The starting design was an antibody Fv, with a heavy chain (HC) and a light chain (LC), modelled against a helix and the adjoining loop of a DUF4160 domain-containing protein.

Target sequence: MPTVFRADGFRFFFYSNEGDPREPVHIHVMKGDGEAKFWLHPVSVARSSGFDARTQRRLAVLVAENASVIEKAWHDHFRD

Starting design: VH: QVQLQQSGPRLVRPSQTLSLTCAISGDSVTSRRIAWNWIRQSPSRGLEWLGYTFYVSSWLNDYAVSVKSRITVNPDTSRNQFTLQLNSVTPEDTALYYCAREDDDGAFDYWGQGTLVTVSS VL: QSALTQPASVSGSPGQSITISCTGTSSDFAYYDSFSWYQQHPDKAPKVLLYYVNKRPSGVSSRFSGSKSGNTASLTISGLQAEDQADYHCSSSLVSEPNVFGGGTKLTVL

All structures were predicted, and effects on binding were computed from their interfaces rather than measured. Numbering is sequential along each chain, and residues without an HC or LC label belong to the target.

The LC covered the start of the helix, where CDR-L1 and CDR-L3 met D52, A53 and R54. Further along, the acidic CDR-H3 formed salt bridges with R57 and R58, while CDR-H2 lay against R57, V61 and A64. At the far end, HC R32 and HC R33 of CDR-H1 paired with E65. Each design was compared with the parent sequence, the best one up to that point.

## Design 1: LC position 93

Changing S to D at LC position 93 was predicted to weaken binding. In CDR-L3, the serine had rested against D52 and R54 and hydrogen-bonded to the backbone of A53 and R54. The variant gave no reliable pose. Aspartate probably fitted poorly because it removed the hydroxyl and put a negative charge beside D52. The serine was kept.

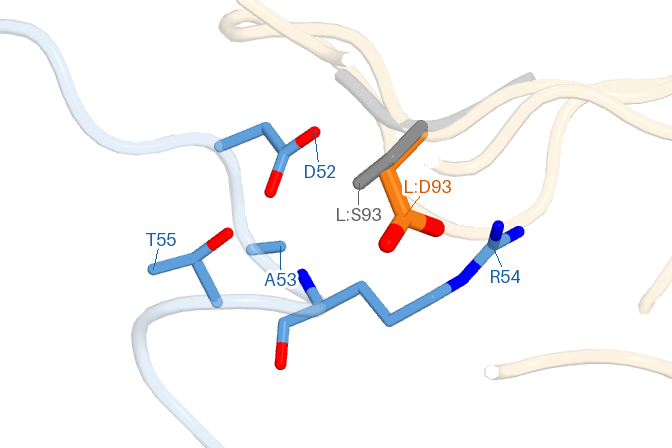
S to D at LC position 93, laid onto the parent's pose near D52, A53, R54 and T55, with the old side chain gray, the new one orange and target residues blue. Dashes in these pictures mark polar contacts in a single prediction; the text goes by what most predictions agree on, which may be fewer bonds.

## Design 2: HC position 58

The design with S to N at HC position 58 came out ahead in the prediction. This CDR-H2 serine had made no consistent contact, whereas asparagine lay against P42 and hydrogen-bonded to the backbone of V43. LC Y32 also gained contact with F51. The longer amide side chain apparently reached a target loop that serine could not. This design became the parent sequence.

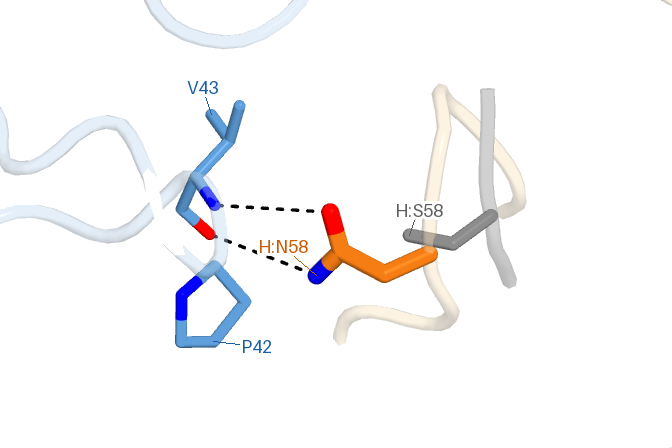
S to N at HC position 58, with target P42 and V43.

## Design 3: LC position 93

On the new parent sequence, S to D at LC position 93 lowered the predicted affinity. The serine had still been nestled against D52, A53 and R54, and again the aspartate variant could not be placed with confidence. The added HC contact evidently did not compensate, and the edit was dropped.

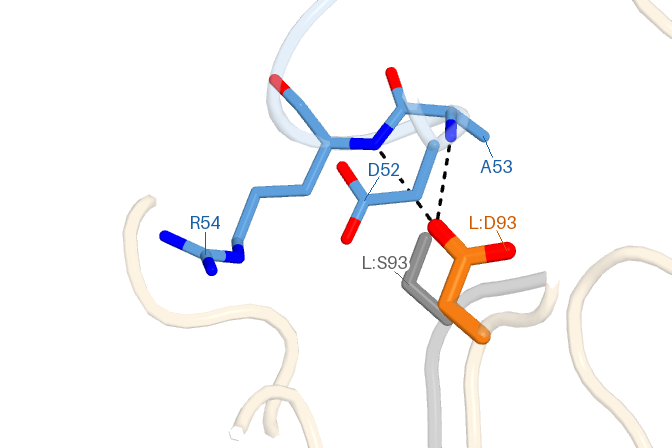
S to D at LC position 93, with target D52, A53 and R54.

## Design 4: HC position 54

With F to Y at HC position 54, the design scored below the parent sequence. The CDR-H2 phenylalanine had lain across R57 and V61, and no dependable pose emerged with tyrosine. Its added hydroxyl may have been hard to accommodate against a largely nonpolar patch. Phenylalanine stayed.

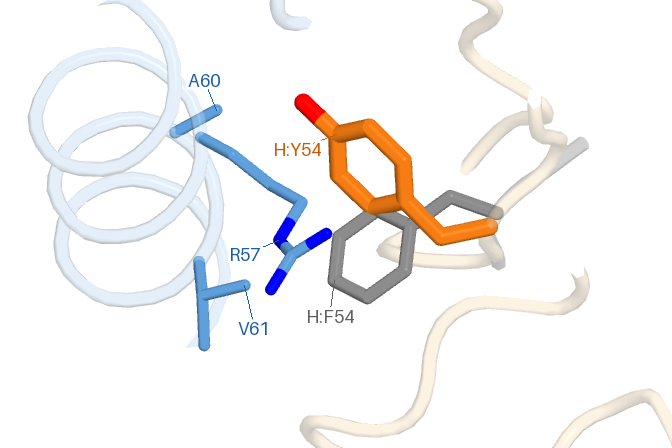
F to Y at HC position 54, with target R57, A60 and V61.

## Design 5: HC position 60

An edit of L to H at HC position 60 made the design far less likely to bind, by the model. The CDR-H2 leucine had only grazed V43 and A60, and the variant's placement was uncertain. Such light contacts did not explain so large a loss, although a polar ring might have disturbed local packing. The edit was discarded.

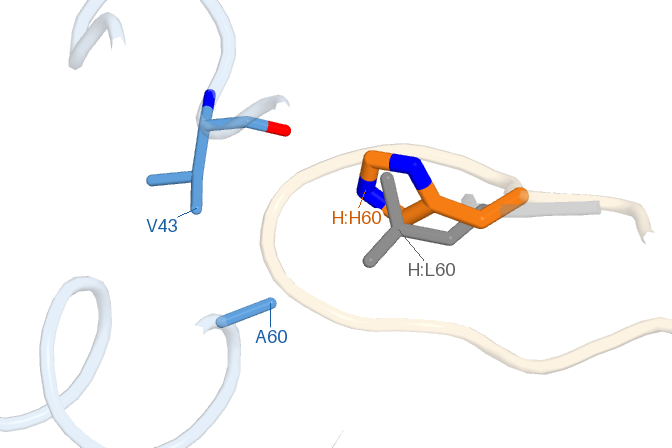
L to H at HC position 60, with target V43 and A60.

## Design 6: HC position 107

Changing A to I at HC position 107 left the prediction about the same. Neither side chain made steady contact with the target from this CDR-H3 site, so the extra hydrophobic bulk seemed to add nothing to the interface. Alanine was retained.

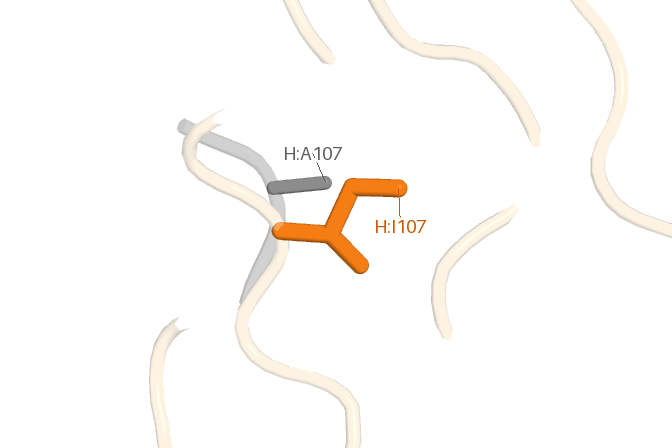
A to I at HC position 107, with no target residue close enough to be drawn.

## Design 7: LC position 35

The design with F to K at LC position 35 scored about level with the parent sequence. The CDR-L1 phenylalanine had brushed R54, and lysine made no lasting contact. Hydrogen bonds appeared between LC Y32 and the G50 backbone and between LC S93 and D52, but with no net benefit. The edit was not carried forward.

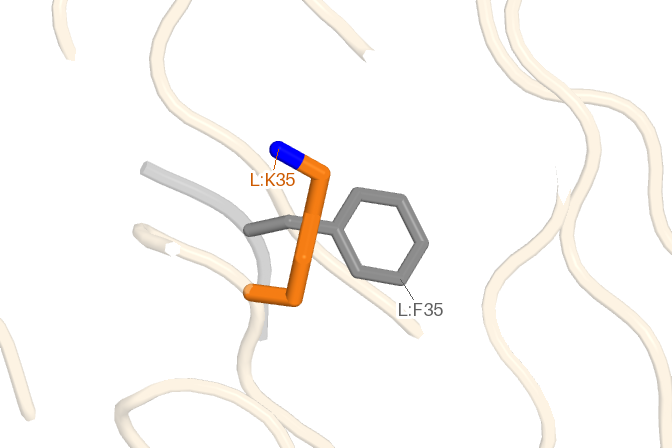
F to K at LC position 35, with no target residue near enough to show.

## Design 8: HC position 52

With Y to F at HC position 52, predicted affinity fell sharply. The CDR-H2 tyrosine had pressed against R57, and the variant had no convincing pose. Because phenylalanine preserved the ring, the result pointed to a role for the hydroxyl, though the target contacts did not reveal what it was. Tyrosine was kept.

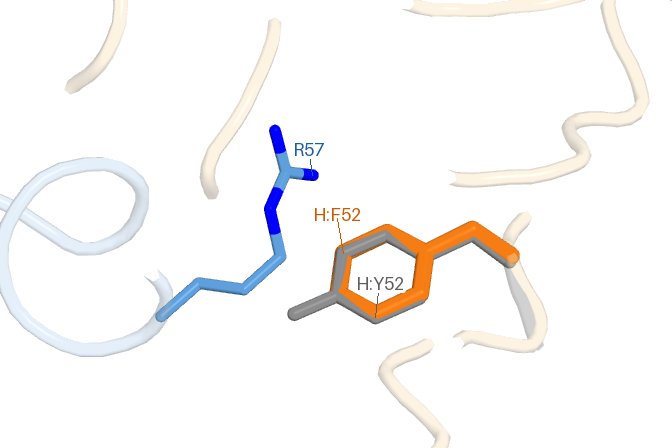
Y to F at HC position 52, with target R57.

## Design 9: HC position 52

Changing Y to E at HC position 52 put the design far behind in the prediction. Glutamate could in principle have paired with R57, but no reliable pose was found. Taken with the phenylalanine result, this suggested that the site needed the whole tyrosine side chain, and that neither a ring alone nor a complementary charge could replace it. The parent sequence stood.

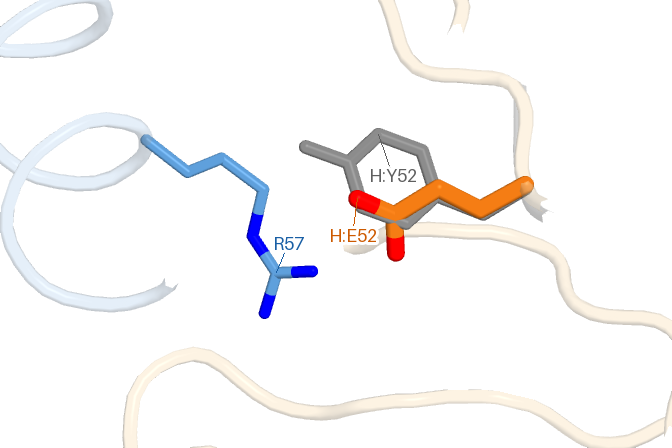
Y to E at HC position 52, laid onto the parent's pose beside target R57.

## Design 10: HC position 104

An edit of D to E at HC position 104 made little difference to predicted binding. The CDR-H3 aspartate had formed a salt bridge with R58, which the longer glutamate did not maintain. The bridge from HC R32 to E65 and the contact of LC Y32 with F51 also disappeared, suggesting that these interactions contributed little. The edit was set aside.

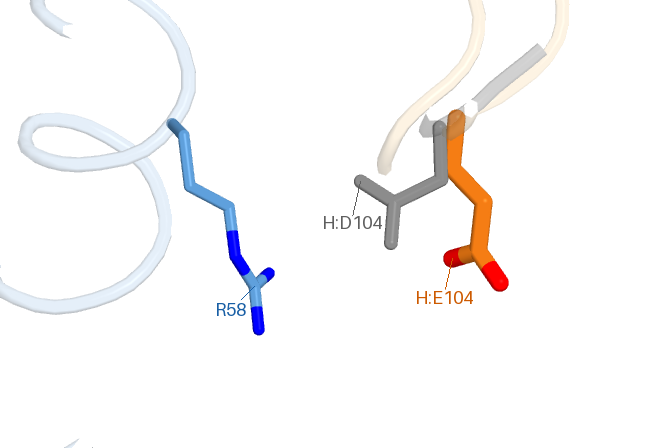
D to E at HC position 104, with target R58.

## Design 11: HC position 103

With D to T at HC position 103, predicted affinity rose. Both residues only skimmed R57, and LC S34 lost its hydrogen bond to D52, so the contacts did not explain the gain. Removing one charge from a run of acidic residues may have eased repulsion within CDR-H3. This design became the parent sequence, with HC N58 still in place.

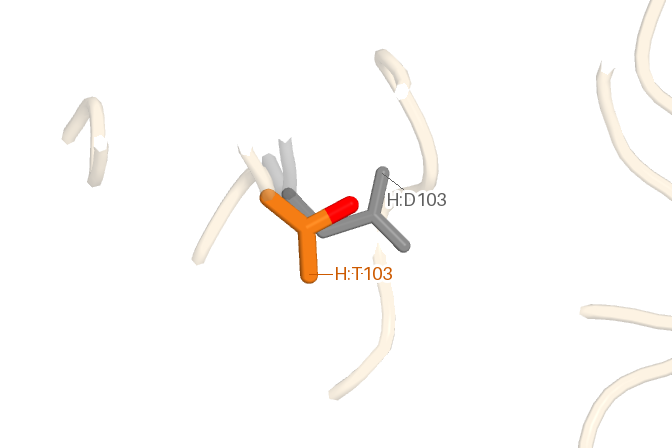
D to T at HC position 103, with no target residue close enough to appear.

## Design 12: LC position 95

Changing V to E at LC position 95 was predicted to strengthen binding. The CDR-L3 valine had made only glancing contact with F51, D52, A53 and Q56. Glutamate hydrogen-bonded to the G50 backbone, and its own backbone bonded to Q56. A longer, polar side chain seemed better suited to the exposed backbone of this target loop, even though HC D104 lost its salt bridge with R58. The edit joined the parent sequence.

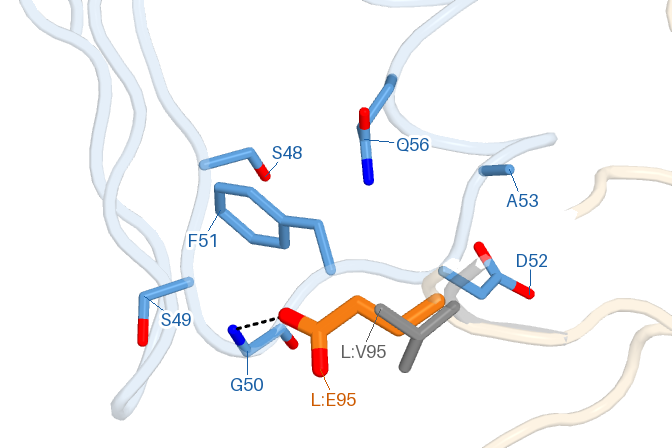
V to E at LC position 95, with target S48 through A53 and Q56.

## Design 13: LC position 97

The design with E to N at LC position 97 came out roughly even in the prediction. Either residue made only faint contact with A53, so the charge at this CDR-L3 site appeared unimportant. Elsewhere, HC L60 gained contact with S44, HC R33 came near the like charge of R58, and LC E95 lost its bond to G50. The edit was not adopted.

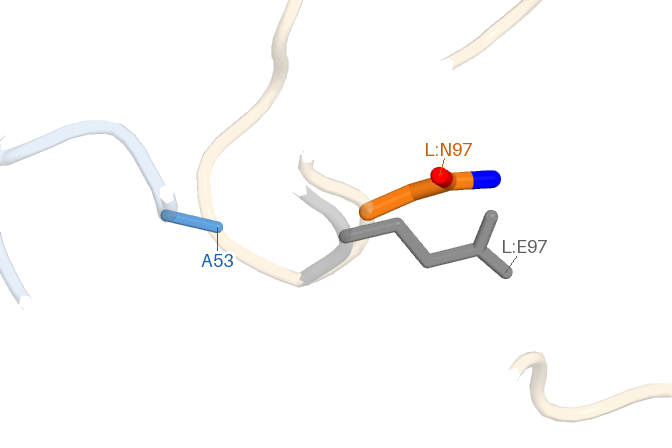
E to N at LC position 97, with target A53.

## Design 14: HC position 33

After an edit of R to V at HC position 33, predicted affinity was essentially unchanged. The CDR-H1 arginine had both leaned on V61 and paired with E65. Valine preserved only the V61 contact, which implied that the salt bridge was dispensable. The parent sequence kept its arginine.

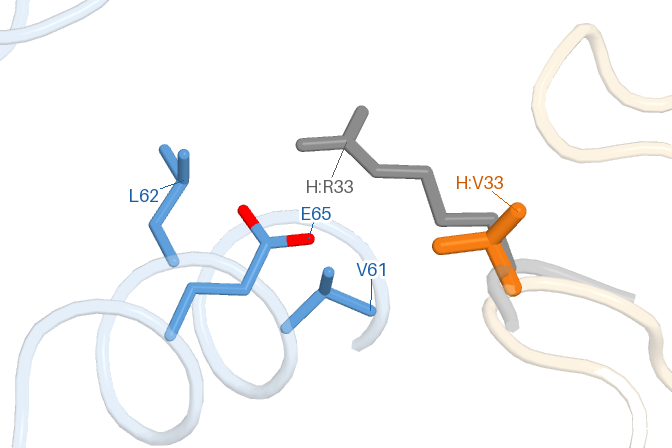
R to V at HC position 33, with target V61, L62 and E65.

## Design 15: HC position 32

Changing R to S at HC position 32 left the design about as likely to bind, by the model. The short serine scarcely reached E65, with which arginine had formed a salt bridge. Ion pairs at an interface's edge often contribute little because water competes for both charges, and that may have applied here. The edit was not kept.

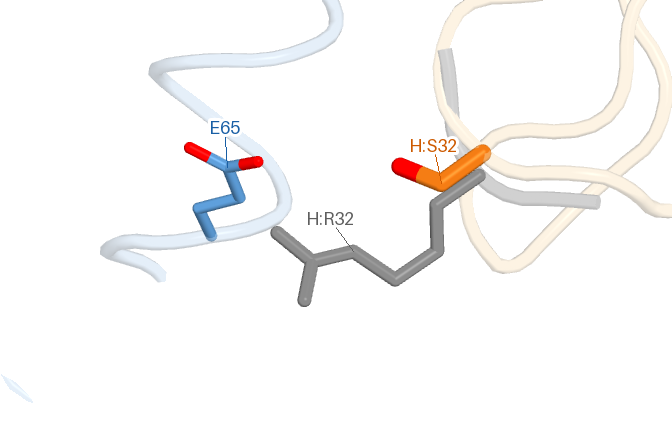
R to S at HC position 32, with target E65.

## Design 16: HC position 54

With F to E at HC position 54, the design scored far below the parent sequence. The pose shifted, and in place of the ring's contacts with R57 and V61, glutamate formed salt bridges with R54 and R58. HC R32 and HC R33 moved to meet D8, HC R33 left V61 and E65, and HC Y52 lost R57. The new ion pairs apparently could not make up for the lost packing. As with tyrosine, a more polar side chain fared worse here, and phenylalanine remained.

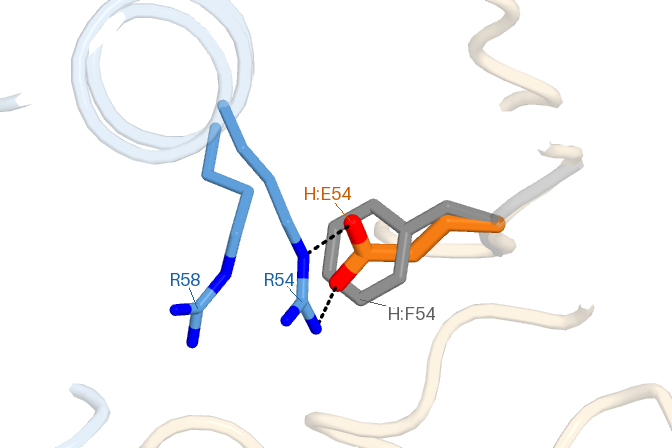
F to E at HC position 54, with the old binder laid onto the new pose near target R54 and R58.

## Design 17: HC position 32

An edit of R to K at HC position 32 had no clear effect on predicted binding. Lysine preserved the positive charge but made no steady contact with E65. Like the serine variant, it suggested that this salt bridge mattered little. The parent sequence was unchanged.

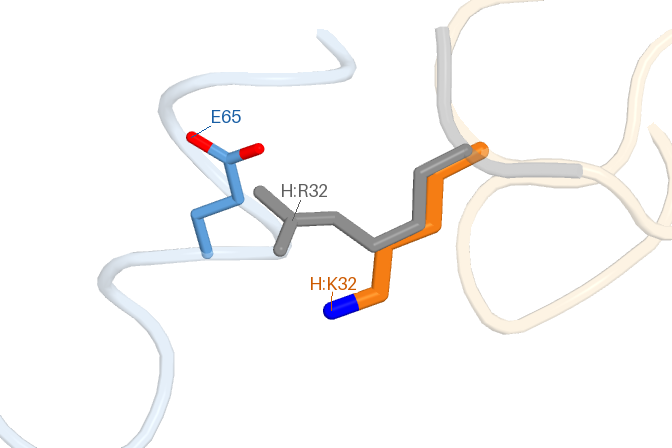
R to K at HC position 32, with target E65.

## The final design and the target's preferences

Design 12 was the best overall. It combined S to N at HC position 58, D to T at HC position 103 and V to E at LC position 95. It came out far ahead of the starting design in the prediction, and its interface was modelled with moderate confidence.

Final design: VH: QVQLQQSGPRLVRPSQTLSLTCAISGDSVTSRRIAWNWIRQSPSRGLEWLGYTFYVSNWLNDYAVSVKSRITVNPDTSRNQFTLQLNSVTPEDTALYYCARETDDGAFDYWGQGTLVTVSS VL: QSALTQPASVSGSPGQSITISCTGTSSDFAYYDSFSWYQQHPDKAPKVLLYYVNKRPSGVSSRFSGSKSGNTASLTISGLQAEDQADYHCSSSLESEPNVFGGGTKLTVL

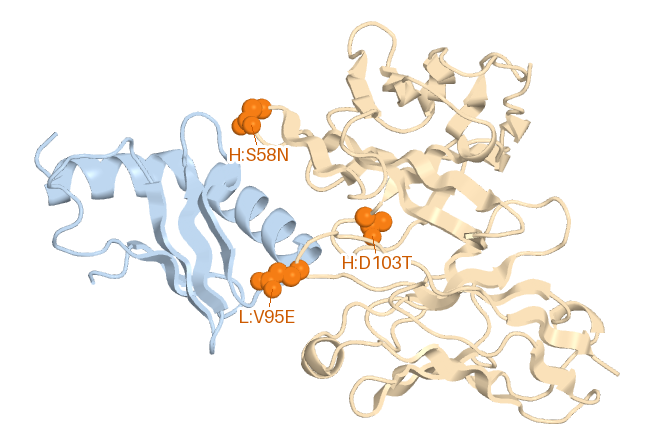
The final complex, with the target pale blue, the binder pale orange and the side chains that differ from the start as orange spheres.

The predictions favored aromatic packing on the middle of the target helix, with tyrosine at HC 52 against R57 and phenylalanine at HC 54 across R57 and V61. Leucine was strongly preferred to histidine at nearby HC 60. At the start of the helix, the small, neutral serine at LC 93 was preferred to aspartate. HC E102 paired with R54 and R57 in the final model, although no edit tested its contribution.

At the margins, the predictions favored polar side chains long enough to reach the backbone of target loops: asparagine at HC 58 for V43 and glutamate at LC 95 for G50. They also favored threonine over aspartate at HC 103. The salt bridges to E65 and R58 appeared individually expendable.

The edits to avoid, by the model, were added polarity at HC 54, loss of the tyrosine hydroxyl at HC 52, and acidic residues at HC 52, HC 54 or LC 93. Although the helix was rich in arginine, close fit at these positions appeared to matter more than opposite charge.